Target, a glyoxalase from Actinomycetota: MTVTHALASLVVTDLARAEDWYAALLGRAPDARPMAGLLEWHLDSGGVQVFTEPDRAGRSGVTLAVDDLDALAATLTAAGVEHGGPTRATSSRLLQLSDPDGNRVVLTGP

Starting design, an 83-residue minibinder: MLEIRGYKVEVLDVIPLDDGWTAIVGEAVKGDLTYEFQILAKSGKEVEQQIFYPDKPMTDEEFSDFLQALFEVSEELFERFVN

Predicted complex (target, then binder):
């Protein structure tokens, strides 16, 4: 058996609220709902899982690479997702977000 | 072991994945803060990272400091384990 993909785990308290937030961020509805309480988005390099679990919400972080941070920031502003806009790091730019439960979501790109 | 911005960084595992991707699993420790992380990398491609916070509260400044350290160490880990 070969390991094929790695998925980032993002634990939330309110799945419907998280679904709306991550759909706005990722630009689409979840790619899968493997079971009750679990959403998945599948990306080229892996993906993200969003699920409910008592006592562990808001404790994860993920960085995701995107090809156009300015376009993403504009989309997030239009969708009402709070952010401070892209900032410059050493070799790229960053867009730092917190989901409604405090998971840190960082977008990187040119 | 790497030290970046006061973090002691230890690679715990390097896991080959499908299509030439590699997962680099590690731990970064500064004082009583411990972050577990995973870097998903492929030669010529970007990385995706999973970060787990310690149990204690932390400031946005502490997280941003760690995030900068992680980006800096990712170049070294990428060169060492992917390229």
């Amino acid at each position: 058996m070969t390991v094929t993909h790695a998925l980032a785990s993002l634990v939330v308290t309110d799945l419907a609220r998280a679904e709306d937030w991550y759909a706005a961020l990722l630009g689409r509805a979840p790619d899968a709902r493997p079971m009750a309480g679990l959403l998945e988005w599948h990306l080229d390099s892996g993906g993200v899982q969003v699920f409910t679990e008592p006592d562990r919400a808001g404790r994860s972080g993920v960085t995701l690479a995107v090809d156009d941070l300015d376009a993403l920031a504009a989309t997030l502003t239009a969708a009402g997702v709070e952010h401070g806009g892209p900032t410059r790091a050493t070799s790229s730019r960053l867009l730092q977000l917190s989901d409604p439960d405090g998971n840190r979501v960082v977008l990187t790109g040119p | 072991m790497l030290e970046i911005r006061g973090y002691k960084v230890e690679v715990l595992d390097v896991i080959p994945l499908d299509d030439g991707w590699t997962a680099i699993v590690g731990e970064a420790v500064k004082g009583d803060l411990t972050y577990e992380f995973q870097i998903l990398a492929k030669s010529g491609k970007e990385v995706e990272q999973q970060i787990f916070y310690p149990d204690k509260p932390m400031t946005d400044e502490e997280f941003s400091d760690f995030l900068q350290a992680l980006f800096e160490v990712s170049e070294e880990l990428f060169e060492r384990f992917v390229n």

In the starting model, the binder's strands meet target V3, T4, S45 and S60. Its helix lies across target strand residues T63, L94, Q96, R104, V106 and T108, and reaches the target's loop residue T90. All structures and binding effects described here are predicted by computation, not measured. Each round makes substitutions in the binder and compares the variant with the running best, initially the starting design.

## Round 1: F63Q

F63, on the binder's helix, rests against target R104 and V106. Would you keep the F63Q variant or drop it?

Result: Drop it; predicted binding suffers. The variant cannot be placed reliably on the target, so its contacts are unknown. A flexible, polar glutamine probably covers the valine and the arginine's hydrocarbon stem less well than a ring does.

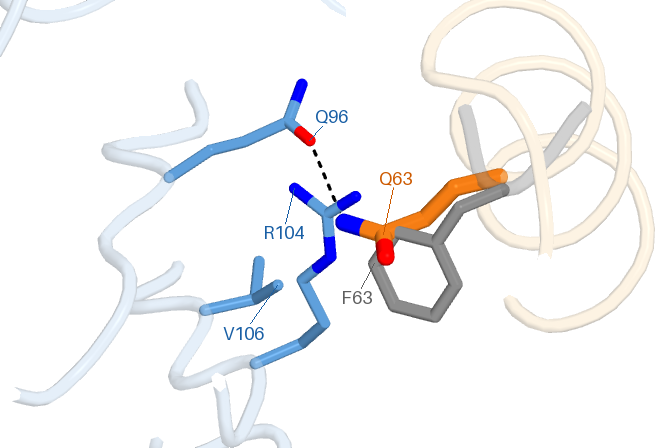
F63Q, with the old side chain in gray, the new one in orange and target Q96, R104 and V106 in blue. In every panel, a dashed line is a polar contact in that particular model; the text counts only contacts that most of the models share.

## Round 2: D60S

Binder D60, also on the helix, forms a salt bridge with target R104. In which direction, if any, does D60S move binding?

Result: Sharply downward in the prediction, with no dependable bound arrangement. Serine is short and neutral, which suggests that the charge pair helps anchor the helix.

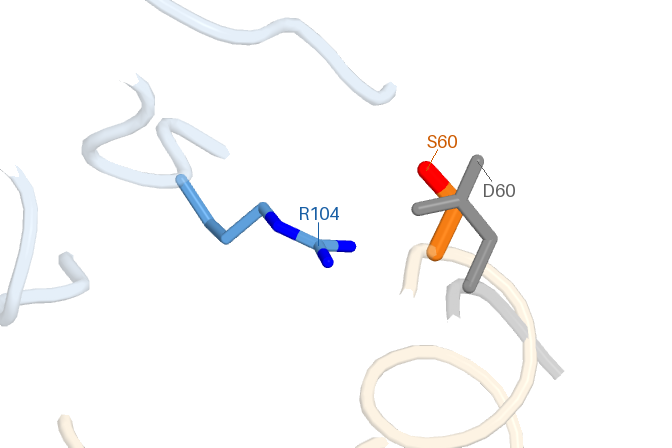
D60S beside target R104, with the variant laid onto the earlier design's pose.

## Round 3: Q50R and D55N

Binder Q50, on a strand, only grazes target G61, and binder loop residue D55 has no lasting target contact. Do Q50R and D55N sacrifice binding strength?

Result: No, predicted strength improves, and this becomes the running best. R50 pairs backbone to backbone with target T63, and its side chain also lies against that threonine and hydrogen-bonds to it. Binder Q68 loses its bond to target T90, and binder F71 leaves T63. The new strand pairing plausibly outweighs these losses, though neither substitution is tested alone.

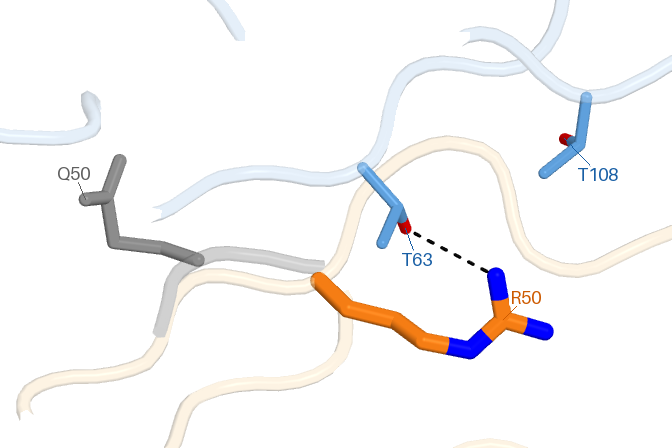
Q50R near target T63 and T108, with the old binder laid onto the new pose.

## Round 4: V47E, I51L and Q68G

Binder I51, on the pairing strand, sits against target A8. The binder's loop residue V47 skims target A65, and its helix residue Q68 skims target T90. Would you keep a variant with V47E, I51L and Q68G?

Result: Drop it; modelled binding weakens. L51 and E47 touch what their predecessors did, while G68 has no stable contact. Binder E48 and Q49 lose hydrogen bonds to the backbone of target G46 and A6, respectively. Those losses may matter, as may glycine's tendency to loosen a helix.

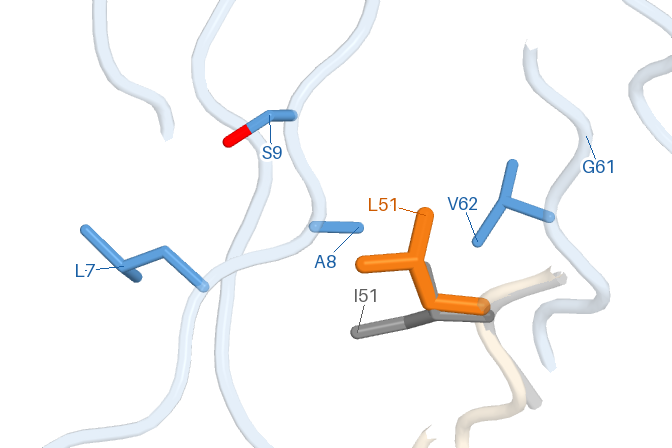
I51L among target L7, A8, S9, G61 and V62.

## Round 5: S64Y and F71W

On the binder's helix, S64 brushes target Q96, and F71 lies on target L94 and T108. Which way, if any, does binding move with S64Y and F71W?

Result: Downward; computed binding deteriorates. W71 keeps both partners, reaches target S92 and hydrogen-bonds to target S91, while Y64 still only brushes Q96. Elsewhere, binder I15 leaves target V3. The larger rings may shift the binder's seating, but the contacts offer no clear explanation.

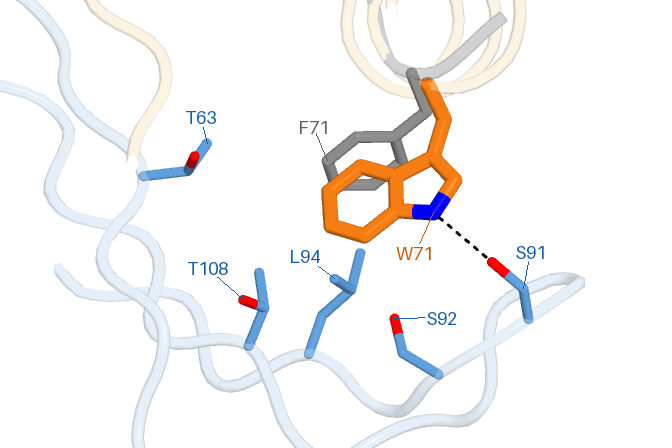
F71W with target T63, S91, S92, L94 and T108.

## Round 6: L17W and F52N

Binder strand residue L17 contacts target V3. Binder F52, on the pairing strand, bonds to target G61 through their backbones and lies against target G61, V62 and R104. Do L17W and F52N sacrifice binding strength?

Result: Yes, a great deal of predicted strength is lost, and no trustworthy complex emerges. Removing the ring at 52 could strip away central packing, or tryptophan could crowd position 17; the two cannot be separated here.

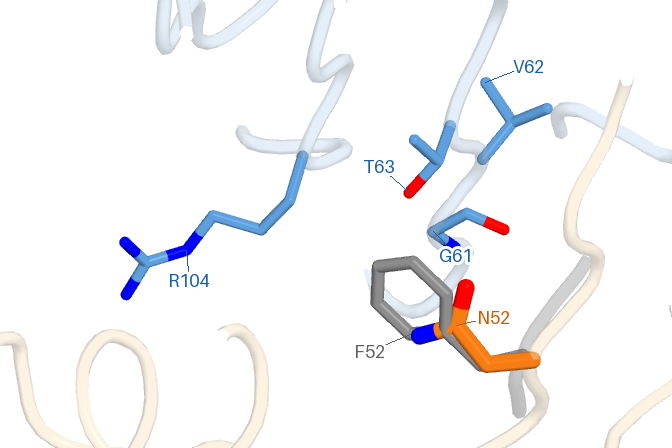
F52N with target G61, V62, T63 and R104.

## Round 7: I51T

Binder I51 presses its branched, nonpolar side chain against target A8. Would you keep the I51T variant or drop it?

Result: Keep it; predicted binding improves, making this the running best. T51 still meets A8, and binder Y53 now rests on target S9, although binder I15 leaves target V3 and binder E48 loses its bond to target G46. A smaller, more polar side chain may let the strand settle more comfortably.

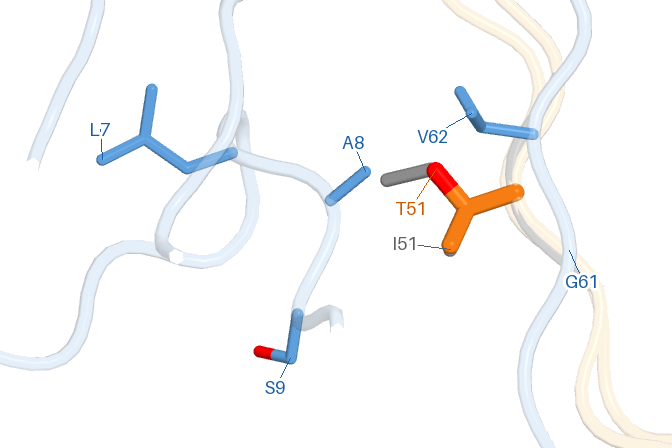
I51T among target L7, A8, S9, G61 and V62.

## Round 8: L40Y, E46M and F52Y

Binder strand residue L40 touches target S45, while binder E46, in a loop, has no regular partner. Binder F52 contacts target G61, V62 and R104. What is the direction of any binding change with L40Y, E46M and F52Y?

Result: Steeply downward in the model. Y40 moves onto target A6, and M46 stays unengaged. Y52 keeps its G61 and V62 contacts but trades packing against R104 for a hydrogen bond to that residue's backbone. Burying a hydroxyl there may be costly, though any of the substitutions could contribute.

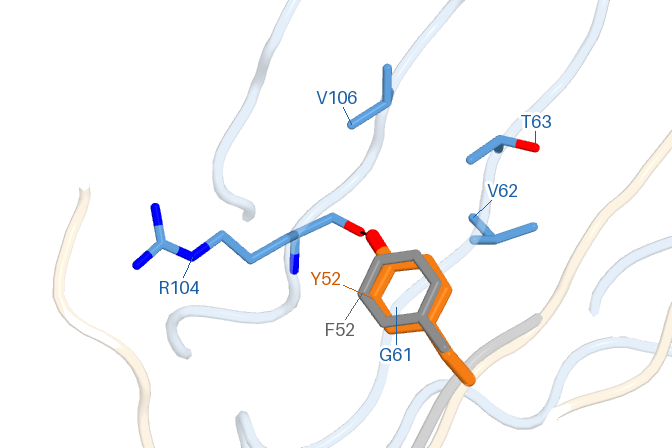
F52Y with target G61, V62, T63, R104 and V106.

## Round 9: L40Y

In the running best, binder L40 still lies against target loop residue S45. Does L40Y alone sacrifice binding strength?

Result: Yes, predicted strength falls, even though Y40 spreads across target A6, S45 and G46. The ring may be too bulky beside this loop. The loss is smaller than in round 8, suggesting that E46M, F52Y or both add harm there.

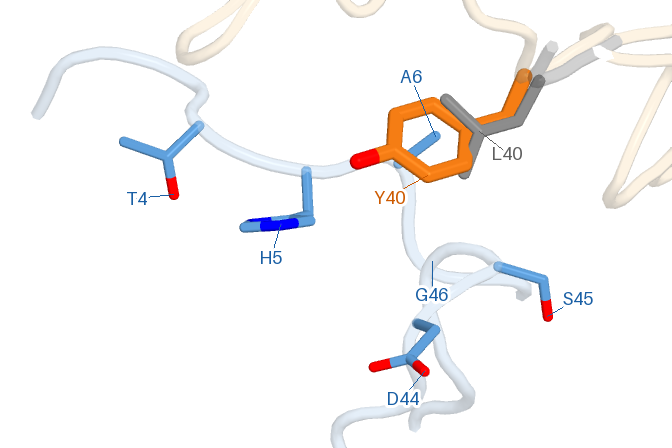
L40Y with target T4, H5, A6, D44, S45 and G46.

## Round 10: Q38Y and Y53Q

On the binder's strands, Q38 lightly touches target A6 and L7, while Y53 lies on target S9 and S60 and hydrogen-bonds to the S9 backbone. Would you keep Q38Y with Y53Q?

Result: Drop the pair; binding is expected to suffer. Y38 bonds to the backbone of target A6, L7 and A8, but binder Q49 loses its own bond to A6. Q53 bonds to S60 and gives up S9. New hydrogen bonds must displace water, so they may not repay the lost aromatic packing.

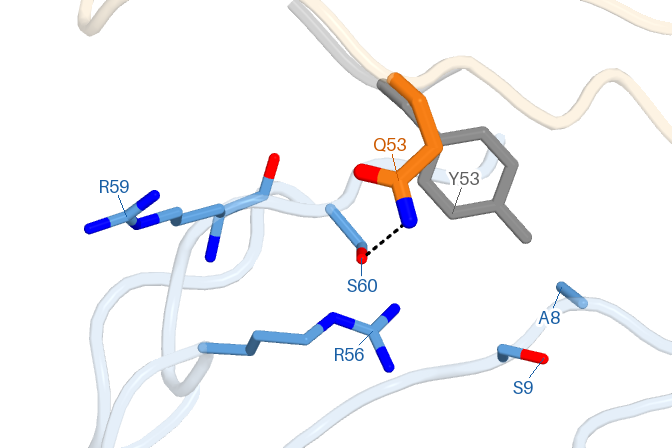
Y53Q with target A8, S9, R56, R59 and S60.

## Round 11: F63V

The ring of binder F63 spans target R104 and V106. Which way, if any, does F63V shift binding?

Result: Downward; modelled binding declines. V63 reaches R104 but not V106, and binder F52 also loses its hold on R104. Taken with F63Q, this suggests that the position needs size as well as nonpolar character.

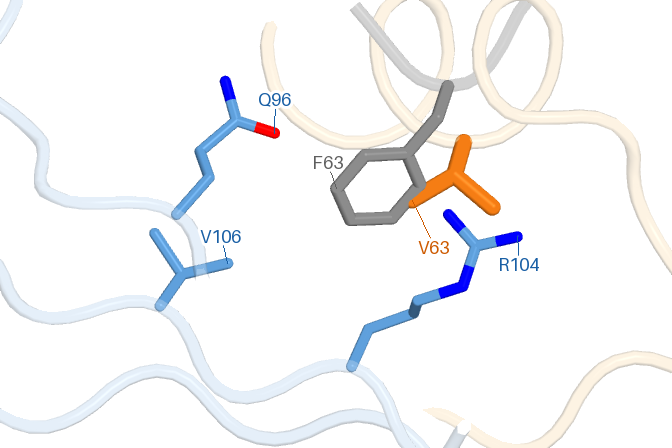
F63V beside target Q96, R104 and V106.

## Round 12: D18E, T51S and M58Q

Binder strand residue D18 now has no persistent contact, and binder T51 sits on target A8. The backbone of binder loop residue M58 hydrogen-bonds to target R104. Do D18E, T51S and M58Q sacrifice binding strength?

Result: No, computed strength rises, and all three enter the running best. S51 retains A8, E18 brushes target T2, V3, T4 and S45, and Q58 only grazes R104. Binder Y53 exchanges its bond to target S9 for packing and hydrogen bonding with target R56, while binder F52 leaves R104. A smaller residue at 51 may allow this rearrangement, but credit belongs to the set.

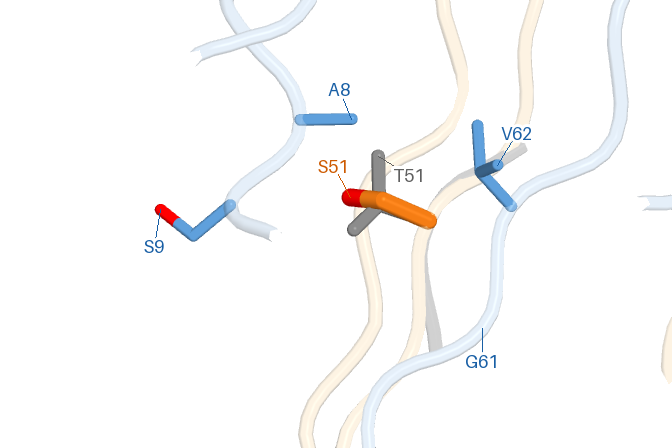
T51S among target A8, S9, G61 and V62.

## Round 13: S43A and Q49I

Binder S43, in a loop, lacks a consistent partner. Binder Q49, on the pairing strand, hydrogen-bonds to the backbone of target A6 and G47 and touches target L64. Would you keep S43A with Q49I?

Result: Drop them; predicted binding worsens. A43 remains unengaged. I49 nestles among target L43, G46, G47 and L64, but its side chain cannot hydrogen-bond, and binder Y53 loses target R56. The target's backbone groups here probably favor an amide over extra hydrocarbon.

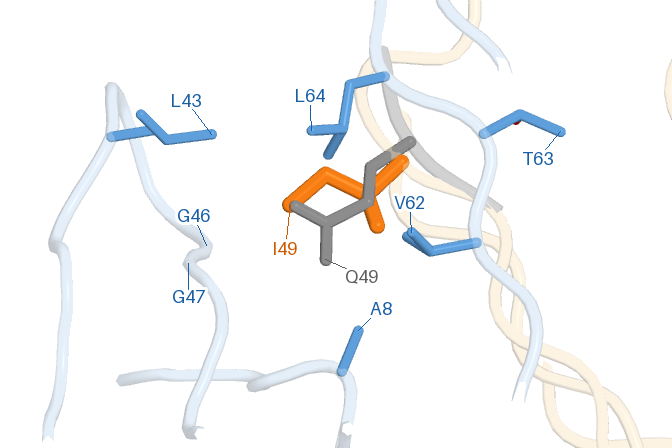
Q49I with target A8, L43, G46, G47, V62, T63 and L64.

## Round 14: D19E and P54S

Binder loop residue D19 makes no sustained contact. Binder P54, at the end of the pairing strand, leans on target R59 and hydrogen-bonds to it through its own backbone. In which direction, if any, do D19E and P54S move binding?

Result: Upward; predicted binding improves, and the variant becomes the running best. E19 stays unengaged, while S54 adds a backbone-to-backbone bond with R59. Binder E48, F52 and F63 gain packing against target A65, R104 and V106, respectively. Serine has the backbone NH that proline lacks, which likely extends the pairing, though D19E may contribute.

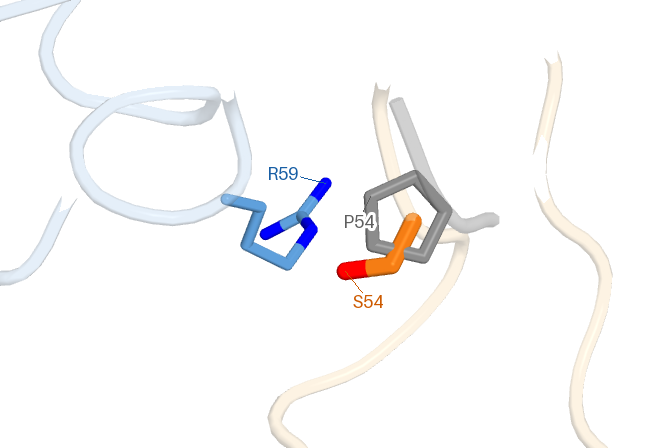
P54S beside target R59.

## Round 15: E18D, E48D and F63I

Binder E18 now rests on target T2 and T4. Binder loop residue E48 lies against target A65, their backbones hydrogen-bonded, and binder F63 covers target R104 and V106. Do E18D, E48D and F63I sacrifice binding strength?

Result: Yes, the predicted loss is large. D18 makes only glancing contact. D48 keeps the backbone bond but loses the packing and sits near the like-charged target D44. I63 misses V106, as valine does, and binder F52 slips off target V62 and R104. Repulsion and thinner packing probably combine.

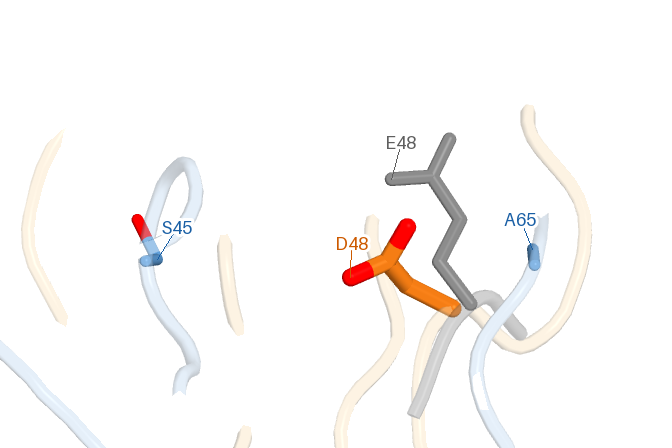
E48D with target S45 and A65.

## Round 16: L40F, Y53R and L70A

Binder L40 now skims target A6, S45 and G46. Binder Y53 lies against target R56 and R59, hydrogen-bonding to both, and binder helix residue L70 has no steady partner on the target. Would you keep L40F, Y53R and L70A together?

Result: Drop them; computed binding suffers badly. F40 presses more firmly on the same neighbors, and A70 stays unengaged. R53 still touches R59 but brings positive charge close to R56. Repulsion is a likely cause, although bulk at 40 or weaker internal packing at 70 could share the blame.

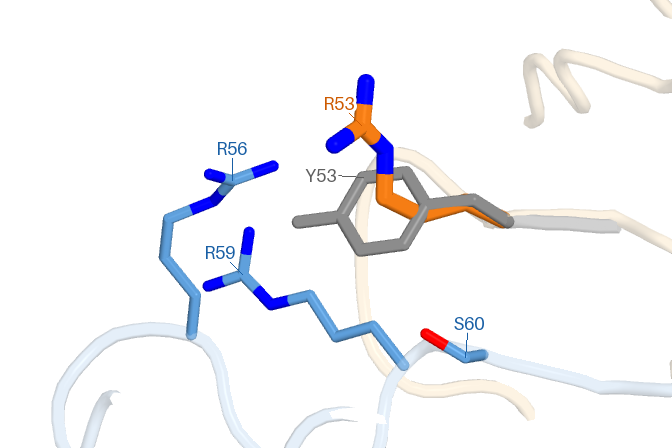
Y53R with target R56, R59 and S60.

## Round 17: L40M and R50S

Binder L40 lightly contacts target A6, S45 and G46, while binder R50 both hydrogen-bonds to target T63 and lies against it. What is the direction of any binding change with L40M and R50S?

Result: Downward; predicted binding weakens. M40 settles on A6 and S45. S50 preserves the hydrogen bonding to T63 but not the packing. Binder E48 also loses its packing against target A65, and binder Q49 its bond to target A6. Arginine's long stem may supply useful cover, though methionine's effect is not isolated.

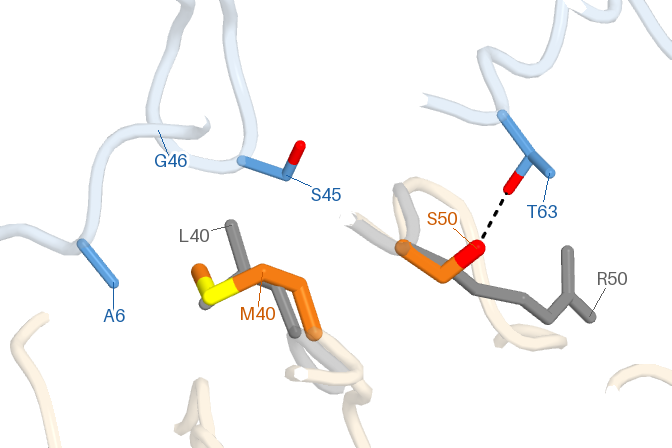
R50S and L40M with target A6, S45, G46 and T63.

## The overall best

The best design comes from round 14 and is predicted to bind far better than the start, with a confidently modelled interface. It carries D18E, D19E, Q50R, I51S (by way of threonine), P54S, D55N and M58Q.

Final sequence: MLEIRGYKVEVLDVIPLEEGWTAIVGEAVKGDLTYEFQILAKSGKEVEQRSFYSNKPQTDEEFSDFLQALFEVSEELFERFVN

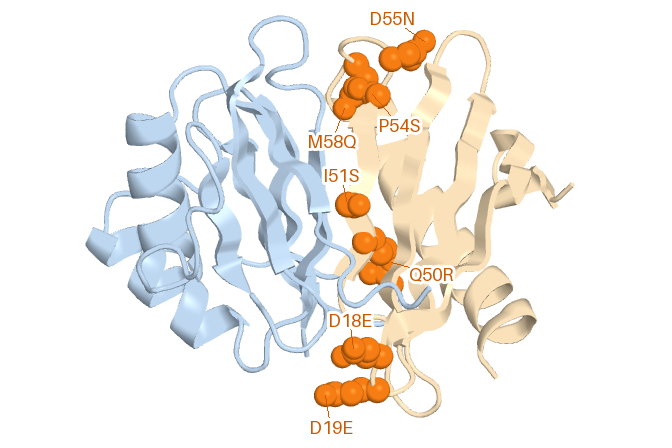
The final complex, with the target in pale blue, the binder in pale orange and side chains that differ from the start as orange spheres.

## What this target wants

The predictions favor a binder whose residues 48 to 54 pair with the backbone of target A65, T63, G61 and R59. Along that stretch they favor glutamate at 48, a hydrogen-bonding amide at 49, a long side chain at 50, a small polar one at 51, phenylalanine at 52, tyrosine at 53 against target R56 and R59, and a free backbone NH at 54. Of these positions only 51 is tested alone, so the other preferences are inferred from combined substitutions.

On the binder's helix, the models favor an acid at 60 opposite target R104 and a ring at 63 that also reaches target V106. Nonpolar binder residues complete the interface, with L67 on target V106, F71 on target L94 and T108, I15 and L17 on target V3, and W21 on target S45.

The predictions argue against removing the charge at binder position 60, shrinking F63 or placing a bulky ring at 40. Less certainly, they discourage positive charge near target R56 and negative charge close to target D44. Extra contacts alone are no assurance of better predicted binding, especially when existing packing or hydrogen bonds are lost in exchange.